# Supplementary Note: Heavy- and Light-Chain Changes in an Antibody Fv Against an Aminotransferase-Domain Protein

## The site and the starting antibody

The site combined two surfaces with different chemical needs. One was helical, with a nonpolar patch (Ala22, Ala25, Met26, Ala29) bordered by charged Arg21, Glu93 and Lys97. The other was a strand and loop region where Leu35, Val36 and Met37 lay near Asp34, Arg47 and Glu49. A binder therefore had to bury greasy surface without stranding charges.

The target was an aminotransferase class I/class II domain-containing protein from an Acidimicrobiaceae bacterium. The binder was an antibody Fv. Structures and binding changes alike came from computer prediction; nothing was measured in the laboratory. Residues are numbered sequentially along each chain.

Target: MAVHGTRAYADAVERTLEVTRAGQAMIEAAPYLDLVMPATLSVLAFRREGWHQADYDVWSQKLLVDGTGLVLPTAIDGEPALRLCIVNPRTNEEDLKIIIDRLA

Starting heavy and light chains: VH: QVQLQQPGAELVRPGASVKLSCKASGYDFKYYSINWFKQRPDQGLEWIGRILPKFDWDHYNQKFKDKAILTVDRSSSTAYMQLSSLTSEDSAVYYCTRDNLGYRSGRAFKYWGQGTSVTVSS VL: DVVMTQTPLSLPVSLGDQASISCRSSQTLSYSYGNSYLHWYLQKPGQSPKLLIYKVSNRASGVPDRFSGSGSGTDFTLKISRVEAEDLGVYFCSQAHNGLVTFGGGTKLEIK

Co-folded model of the target and the binder:
């Protein structure tokens, strides 16, 4: 285990948690979204009002191809939803706002 | 302890504007939306809009889009609502509230200010 | 907009009675995912509204179990199993679909 990398690792984790907290706040404020569960482990799970599975699939594919972020279609309690995973430590709050706005 | 503090009363003239305040304490102000409601004595509650302080991200009831402007001062943990072009129809009690419990509450409002009574008279 | 209609407008009771308040929405509140953002508040004279029940049937913290909520679709009910003096006031239902909030007109619970 490399001891001298511990500070950089801790800073990256803190940034990821801060960005996740901001994302949760945005989803809760967005009139067209419903948060499905509290944010955990840099993961946001939410639904877009009025969307069916195909809407999620098309939207997610476009977002991934554009390089904007990773937002995966998923199923929660048998119903479609989106899962946003903040896996890139360079992802910031502006990136999340762009993603959330594109769901409008 | 979450608290939302509002002044008790404002007396204003027709045609003027008023800026109502809502000072928050006991939580991290920027991560929870502040919602505003109007209540007239002979009518129920009307939702005016909300603002997420972190991003100045506001959303309005269409009825109030040209009447109300929502702002925040993050350094003082204070939300504001400016009401313009006041008429007797704007005489009401105005409440600020905070969303609670995120996904668990379904946008129910647990935390309410005490309300500001606005009276528009000549 | 979703219109919320409450009945009755006034509900006179004796202490200890059961009370039942109805709330009807102009649109189905059963979202495709099964959650109804239908809530109940009590407002006493000179006070702010107090959350009693959220999402149809969940009691808010500190709310006695004599309060219960039920319903689905367009029809929702708040019940008080044994009315106490502290329960008197005006009850409001609300819905929060799509981040848009509307309230019922209120039901005044009062002593006969």

In the starting model, heavy Leu52, Phe55 and Trp57 covered the helical patch, while heavy Arg107 paired with target Asp34. This antibody was the first reference.

## Heavy Gly102→Gln + light Tyr33→Asp

This variant changed CDR-H3 and CDR-L1 together, and the predicted effect was strongly negative. In the reference, heavy Gly102 only grazed target Glu28, while light Tyr33 packed against Arg47 and Glu79. The variant had no reliable modelled placement, so its contacts could not be compared. An added acid near Glu79 may have been unfavorable, but the pairing hid each change's share. The reference stayed.

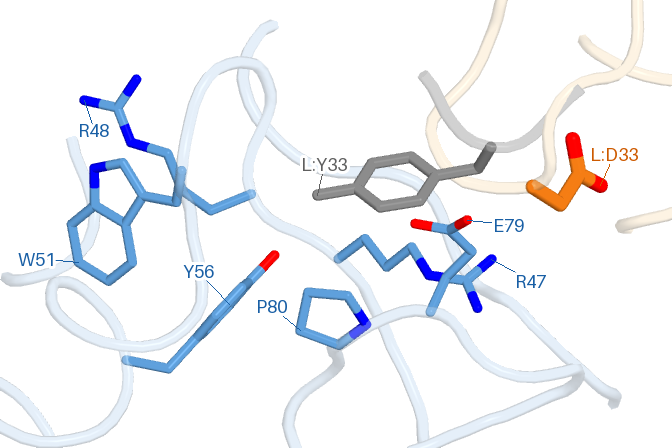
Light Tyr33→Asp, laid onto the earlier pose, near target Arg47 and Glu79 (old side chain gray, new orange, target blue). These views use one predicted model apiece and draw its polar contacts as dashes; the text counts only contacts that most of the models share.

## Heavy Tyr103→Asn

The predicted effect of this CDR-H3 change was neutral. Tyr103 had packed on target Leu35, Met37 and Pro38. Asn103 instead hydrogen-bonded through its side chain to the backbone of Ile27 and Leu33, and packed on Glu28, Asp34 and Leu35. The new polar contacts may have offset the lost nonpolar ones. The change was not carried forward.

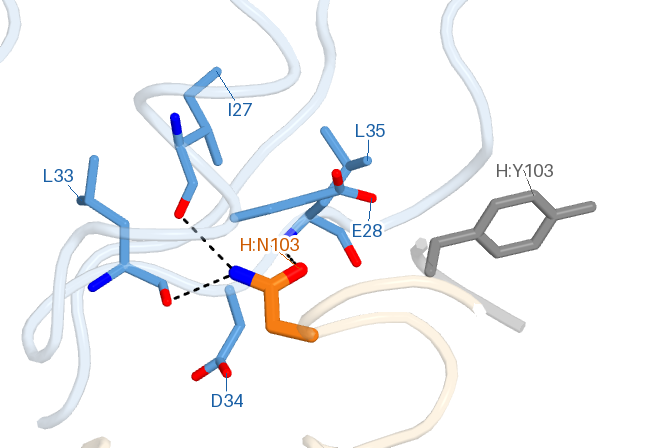
Heavy Tyr103→Asn, with the old binder laid onto the new pose, near target Ile27, Glu28, Leu33, Asp34 and Leu35.

## Light Tyr31→Leu

In CDR-L1, this change had a predicted effect close to zero. Both the tyrosine and the leucine made only marginal contact with target Glu49, which fits the small response. Elsewhere, heavy Tyr31 gained packing on Ala25. The reference kept light Tyr31.

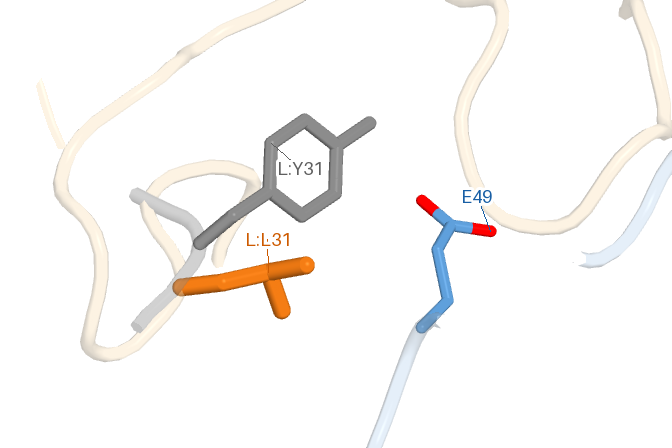
Light Tyr31→Leu near target Glu49.

## Heavy Leu52→Trp + light Asn98→Ile

For this pair, in CDR-H2 and CDR-L3, the predicted effect was negative and large. Heavy Leu52 had packed on target Ala25, Met26 and Ala29; light Asn98 had lightly touched Pro31 and Glu49. No dependable pose emerged for the variant. Tryptophan's bulk may have been too much for the space leucine filled, though the light-chain change could also have contributed. Neither change was kept.

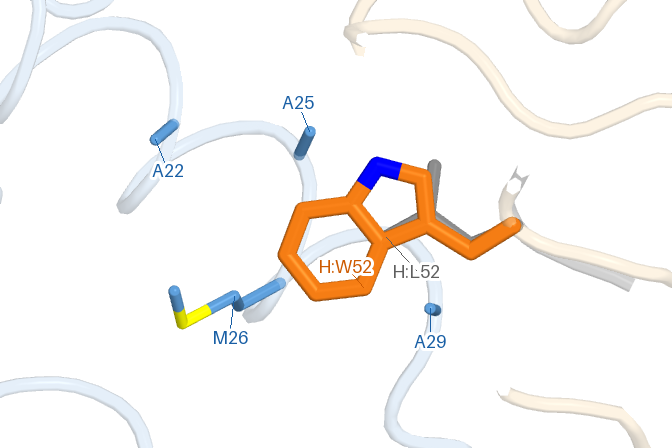
Heavy Leu52→Trp near target Ala22, Ala25, Met26 and Ala29.

## Heavy Lys54→Leu

The predicted effect of this CDR-H2 change was positive. Lys54 had formed a salt bridge with target Glu93; Leu54 gave that up and packed on Ala22. Light Tyr33 also gained contact with Val36. A plausible reason is that a nonpolar side chain suited the alanine surface better than a charged one. Leu54 was carried forward into the new reference.

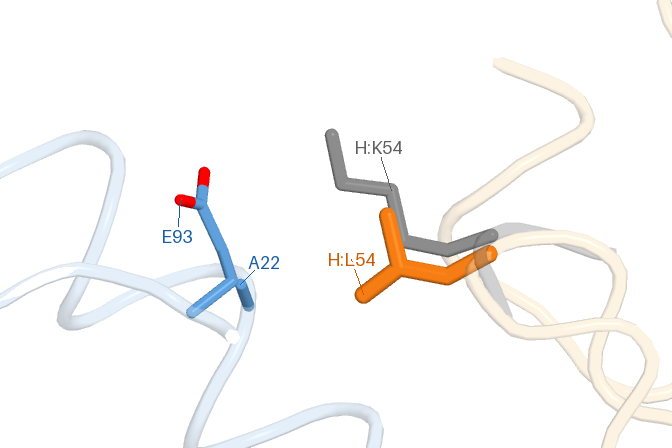
Heavy Lys54→Leu near target Ala22 and Glu93.

## Heavy Tyr31→Ser

This CDR-H1 change had a negative predicted effect. Tyr31 had packed on target Arg21, Ala22 and Ala25, whereas Ser31 scarcely reached Ala25. The neighboring salt bridge between heavy Asp28 and target Arg21 also disappeared. Serine was probably too small to replace the aromatic surface. Tyr31 remained in the reference.

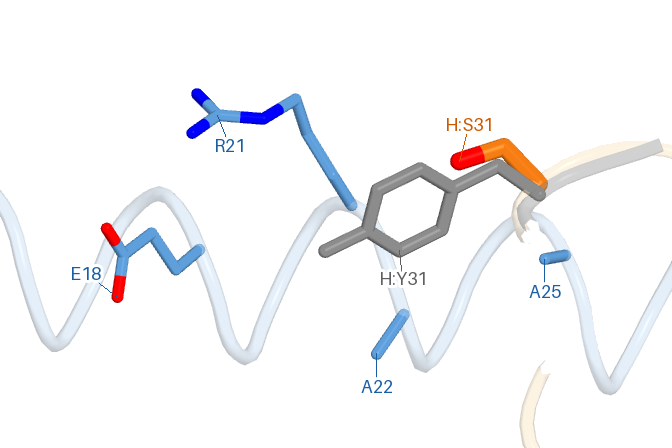
Heavy Tyr31→Ser near target Glu18, Arg21, Ala22 and Ala25.

## Heavy Leu52→Phe

Here, in CDR-H2, the predicted effect was neutral. Phe52 packed on the same target residues as Leu52: Ala25, Met26 and Ala29. Light Asn98 gained a backbone hydrogen bond to Glu49, while heavy Trp57 lost its packing on Met26. The shared nonpolar character of the two side chains probably explains the similar result. Leu52 was retained.

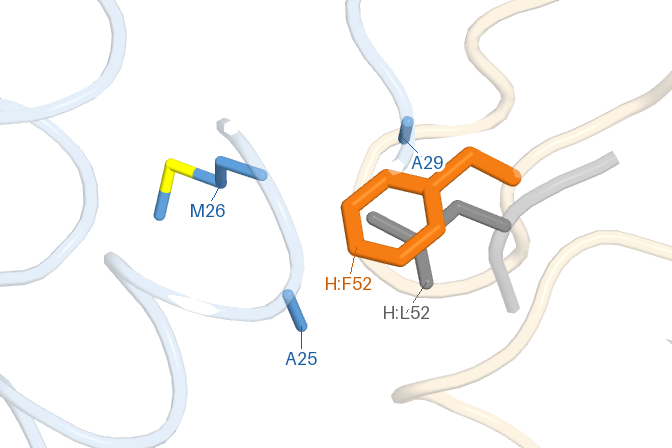
Heavy Leu52→Phe near target Ala25, Met26 and Ala29.

## Heavy Leu52→Ile

At the same position, isoleucine brought a large negative predicted effect. Leu52's packing on target Ala25, Met26 and Ala29 had no reliable counterpart, because the variant's pose was uncertain. Isoleucine matches leucine closely in size and polarity, so neither property accounts for the result, and the contacts leave it unexplained. The reference was unchanged.

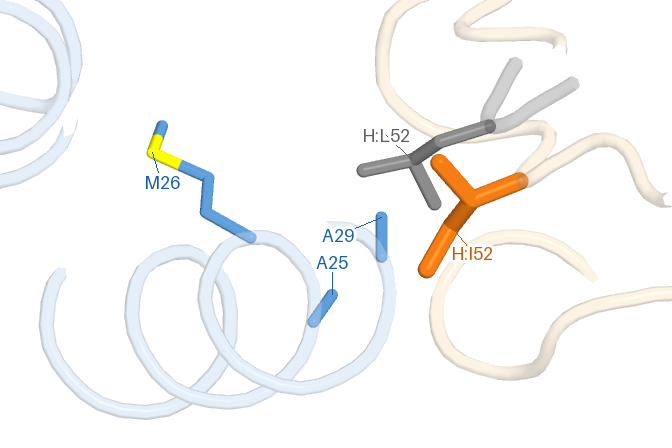
Heavy Leu52→Ile near target Ala25, Met26 and Ala29.

## Heavy Asp99→Asn + light Tyr33→Asn

Together, these CDR-H3 and CDR-L1 changes had a positive predicted effect. Heavy residue 99 had no lasting target contact before or after. Light Tyr33 had packed on target Val36 and Arg47; Asn33 hydrogen-bonded through its side chain to the backbone of Leu35. That polar contact may have helped, but the heavy-chain change was never separated from it. Both asparagines entered the reference.

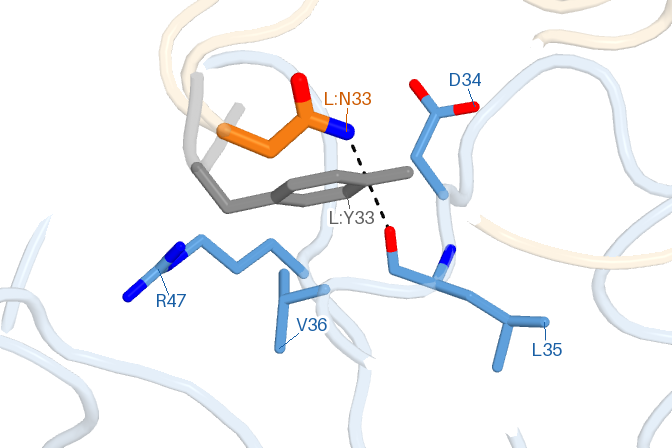
Light Tyr33→Asn near target Asp34, Leu35, Val36 and Arg47.

## Heavy Asn100→Arg

The predicted effect of this CDR-H3 change was strongly negative. Neither Asn100 nor Arg100 held a lasting target contact. The variant even gained a backbone-to-backbone hydrogen bond between light Gly99 and target Pro31. The contacts therefore do not explain the loss. Asn100 stayed.

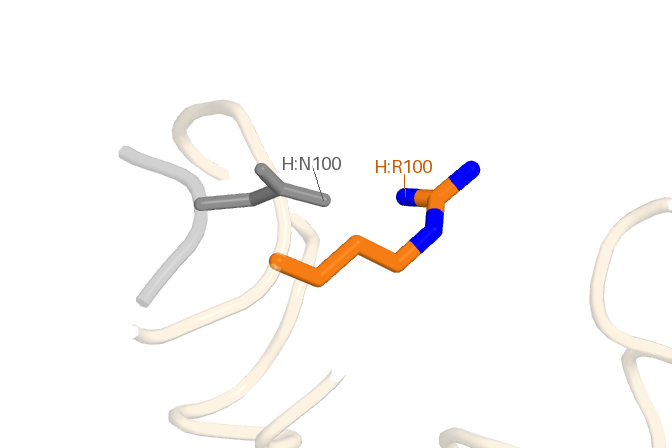
Heavy Asn100→Arg, with no target residue close enough to be drawn.

## Heavy Arg107→Tyr

Replacing this CDR-H3 arginine had a negative predicted effect, again a large one. Arg107 had formed salt bridges with target Glu28 and Asp34, and its side chain had hydrogen-bonded to the backbone of Glu28 and Leu33. Tyr107 kept only the hydrogen bond to the Glu28 backbone, although light Asn33 gained one to Asp34. Loss of the positive charge beside two acids is the likeliest reason. Arg107 was kept.

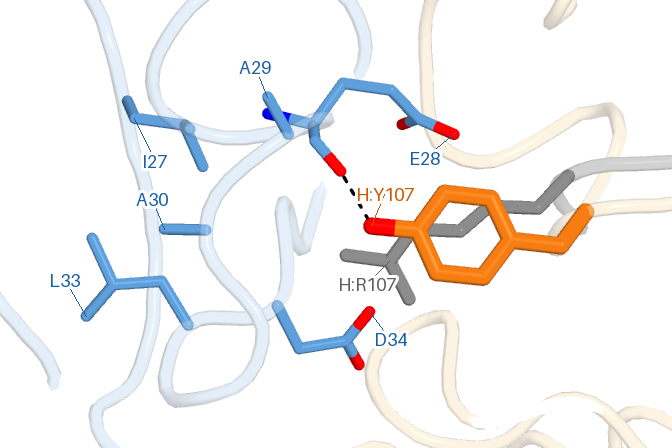
Heavy Arg107→Tyr near target Glu28, Ala30, Leu33 and Asp34.

## Heavy Gly102→Asn

Tested alone in CDR-H3, this change had a negative predicted effect. Gly102's slight contact with target Glu28 vanished. Heavy Arg50 lost its hydrogen bond to the Ala29 backbone, Phe55 its packing on Lys97, and Arg107 its hydrogen bond to the Glu28 backbone. Arg107 gained a salt bridge with Glu49, and light Asn98 and Gly99 gained backbone hydrogen bonds to Glu49 and Pro31. Any side chain here may have been too large, disturbing neighboring contacts. Glycine remained.

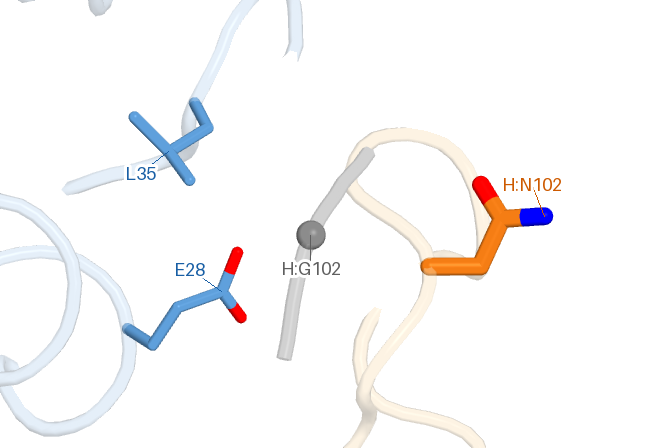
Heavy Gly102→Asn near target Glu28 and Leu35.

## Heavy Gly102→Leu + light Tyr31→Thr

This CDR-H3 and CDR-L1 pair had a negative predicted effect. Heavy Leu102 gained packing on target Gln24 and Glu28. Light Tyr31, which in this reference hydrogen-bonded to Asp34 and packed on Asp34 and Glu49, gave way to a threonine that only brushed both. Leucine's nonpolar surface may have suited its polar neighbors poorly, but the two changes were not separated. Neither was adopted.

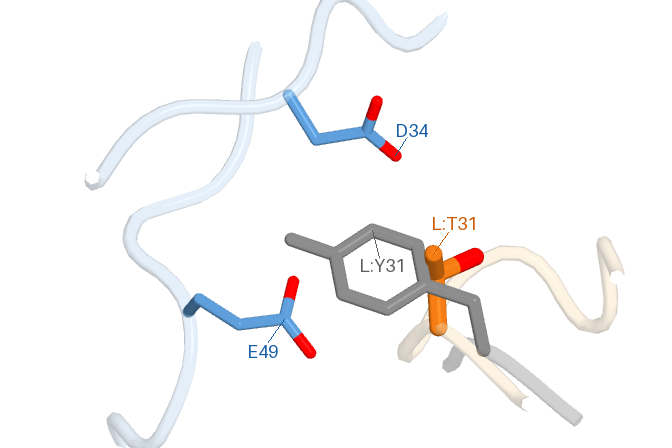
Light Tyr31→Thr near target Asp34 and Glu49.

## Heavy Gly106→Lys

The predicted effect of this CDR-H3 change was negative, despite added contacts. Gly106 had no lasting target contact; Lys106 formed a salt bridge with Asp34, packed on it, and hydrogen-bonded to the Leu33 backbone. Arg107 gained a salt bridge with Glu49 but lost its hydrogen bond to the Glu28 backbone. Light Asn98 and Gly99 gained backbone hydrogen bonds to Glu49 and Pro31. The contacts do not account for the result. Gly106 stayed.

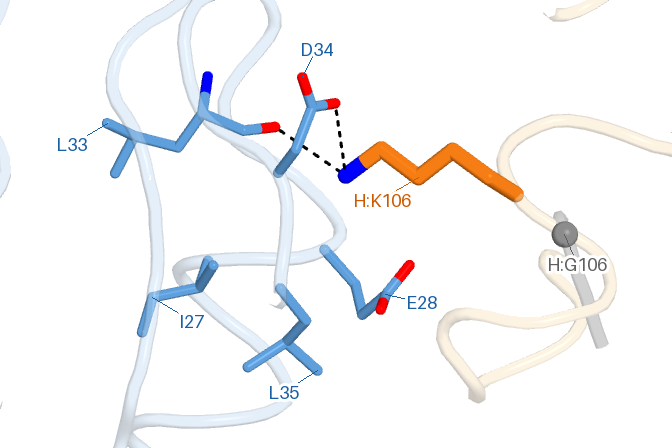
Heavy Gly106→Lys near target Ile27, Glu28, Leu33, Asp34 and Leu35.

## Heavy Tyr31→Trp

In CDR-H1, exchanging one aromatic residue for another had a negative predicted effect. Trp31 still packed on target Arg21 and Ala22 but lost Ala25, and the salt bridge between heavy Asp28 and Arg21 was absent. Tryptophan's larger size may have disturbed this corner. Tyr31 was retained.

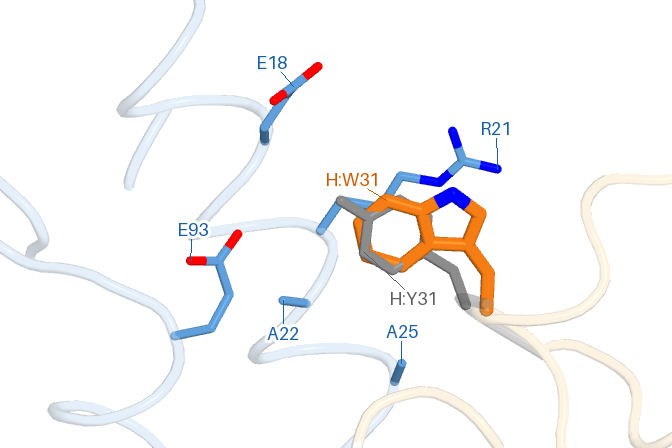
Heavy Tyr31→Trp near target Arg21, Ala22, Ala25 and Glu93.

## Heavy Tyr31→Ser in the later reference

Serine was tested again, now alongside heavy Asn99 and light Asn33, and the predicted effect was strongly negative. As before, packing on target Arg21 and Ala22 was lost, Ala25 was hardly touched, and the Asp28 to Arg21 salt bridge was missing. The small side chain again seems the simplest explanation. The reference did not change.

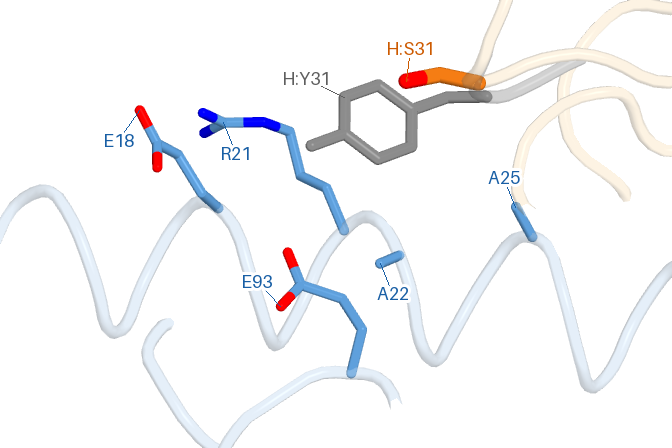
Heavy Tyr31→Ser in the later reference, near target Arg21, Ala22, Ala25 and Glu93.

## Light Tyr31→Asn

This CDR-L1 change had a positive predicted effect. Tyr31's hydrogen bond to target Asp34 and its packing on Asp34 and Glu49 shrank to slight contact. Neighboring light Ser32, however, packed on Arg47 and hydrogen-bonded to Glu49 through both backbone and side chain. The smaller, polar asparagine may have let Ser32 approach this charged surface. Asn31 joined the reference.

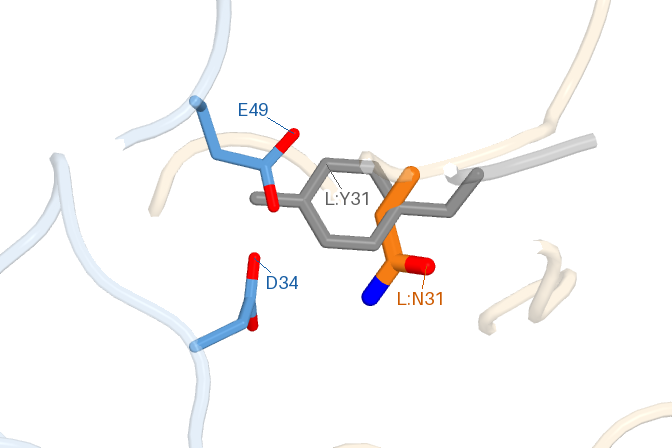
Light Tyr31→Asn near target Asp34 and Glu49.

## The final design

The last reference was the best design overall. It carried heavy Lys54→Leu and Asp99→Asn, plus light Tyr31→Asn and Tyr33→Asn. Relative to the starting antibody, the predicted effect was positive and large, with a confident modelled interface.

Final heavy and light chains: VH: QVQLQQPGAELVRPGASVKLSCKASGYDFKYYSINWFKQRPDQGLEWIGRILPLFDWDHYNQKFKDKAILTVDRSSSTAYMQLSSLTSEDSAVYYCTRNNLGYRSGRAFKYWGQGTSVTVSS VL: DVVMTQTPLSLPVSLGDQASISCRSSQTLSNSNGNSYLHWYLQKPGQSPKLLIYKVSNRASGVPDRFSGSGSGTDFTLKISRVEAEDLGVYFCSQAHNGLVTFGGGTKLEIK

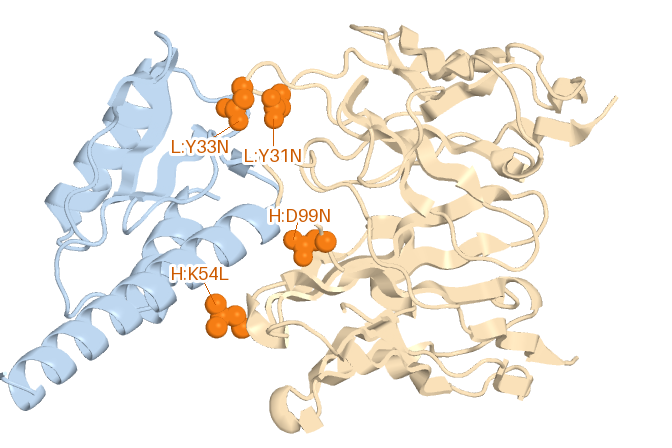
The whole final complex, with the target pale blue, the binder pale orange, and side chains that differ from the start as orange spheres.

## What this target wants from a binder

The predictions favor a nonpolar heavy-chain surface over the target's helical patch. At position 52, leucine or phenylalanine served equally well; isoleucine did not, and tryptophan failed in a paired variant. Leucine at 54 was preferred to lysine, even at the cost of a salt bridge. Phe55 and Trp57 also covered this patch in the final model, although neither was varied.

Heavy position 31 called for tyrosine: serine lost contact, and tryptophan was no substitute. Heavy Arg107 supplied a positive charge for Asp34, and tyrosine could not replace it. Position 103 was more forgiving, accepting tyrosine or asparagine.

On the light chain, small polar residues appeared to suit the region around Leu35, Arg47 and Glu49. Asparagine at 31 was favorable alone; at 33 it was favorable only as part of a pair, so its own share is uncertain.

The predictions advise against side chains at heavy Gly102, where every variant was unfavorable, though only asparagine was tested alone. They also disfavor lysine at 106 and arginine at 100. The lysine result carries a wider caution: extra modelled contacts, even a salt bridge, do not guarantee a better predicted binder.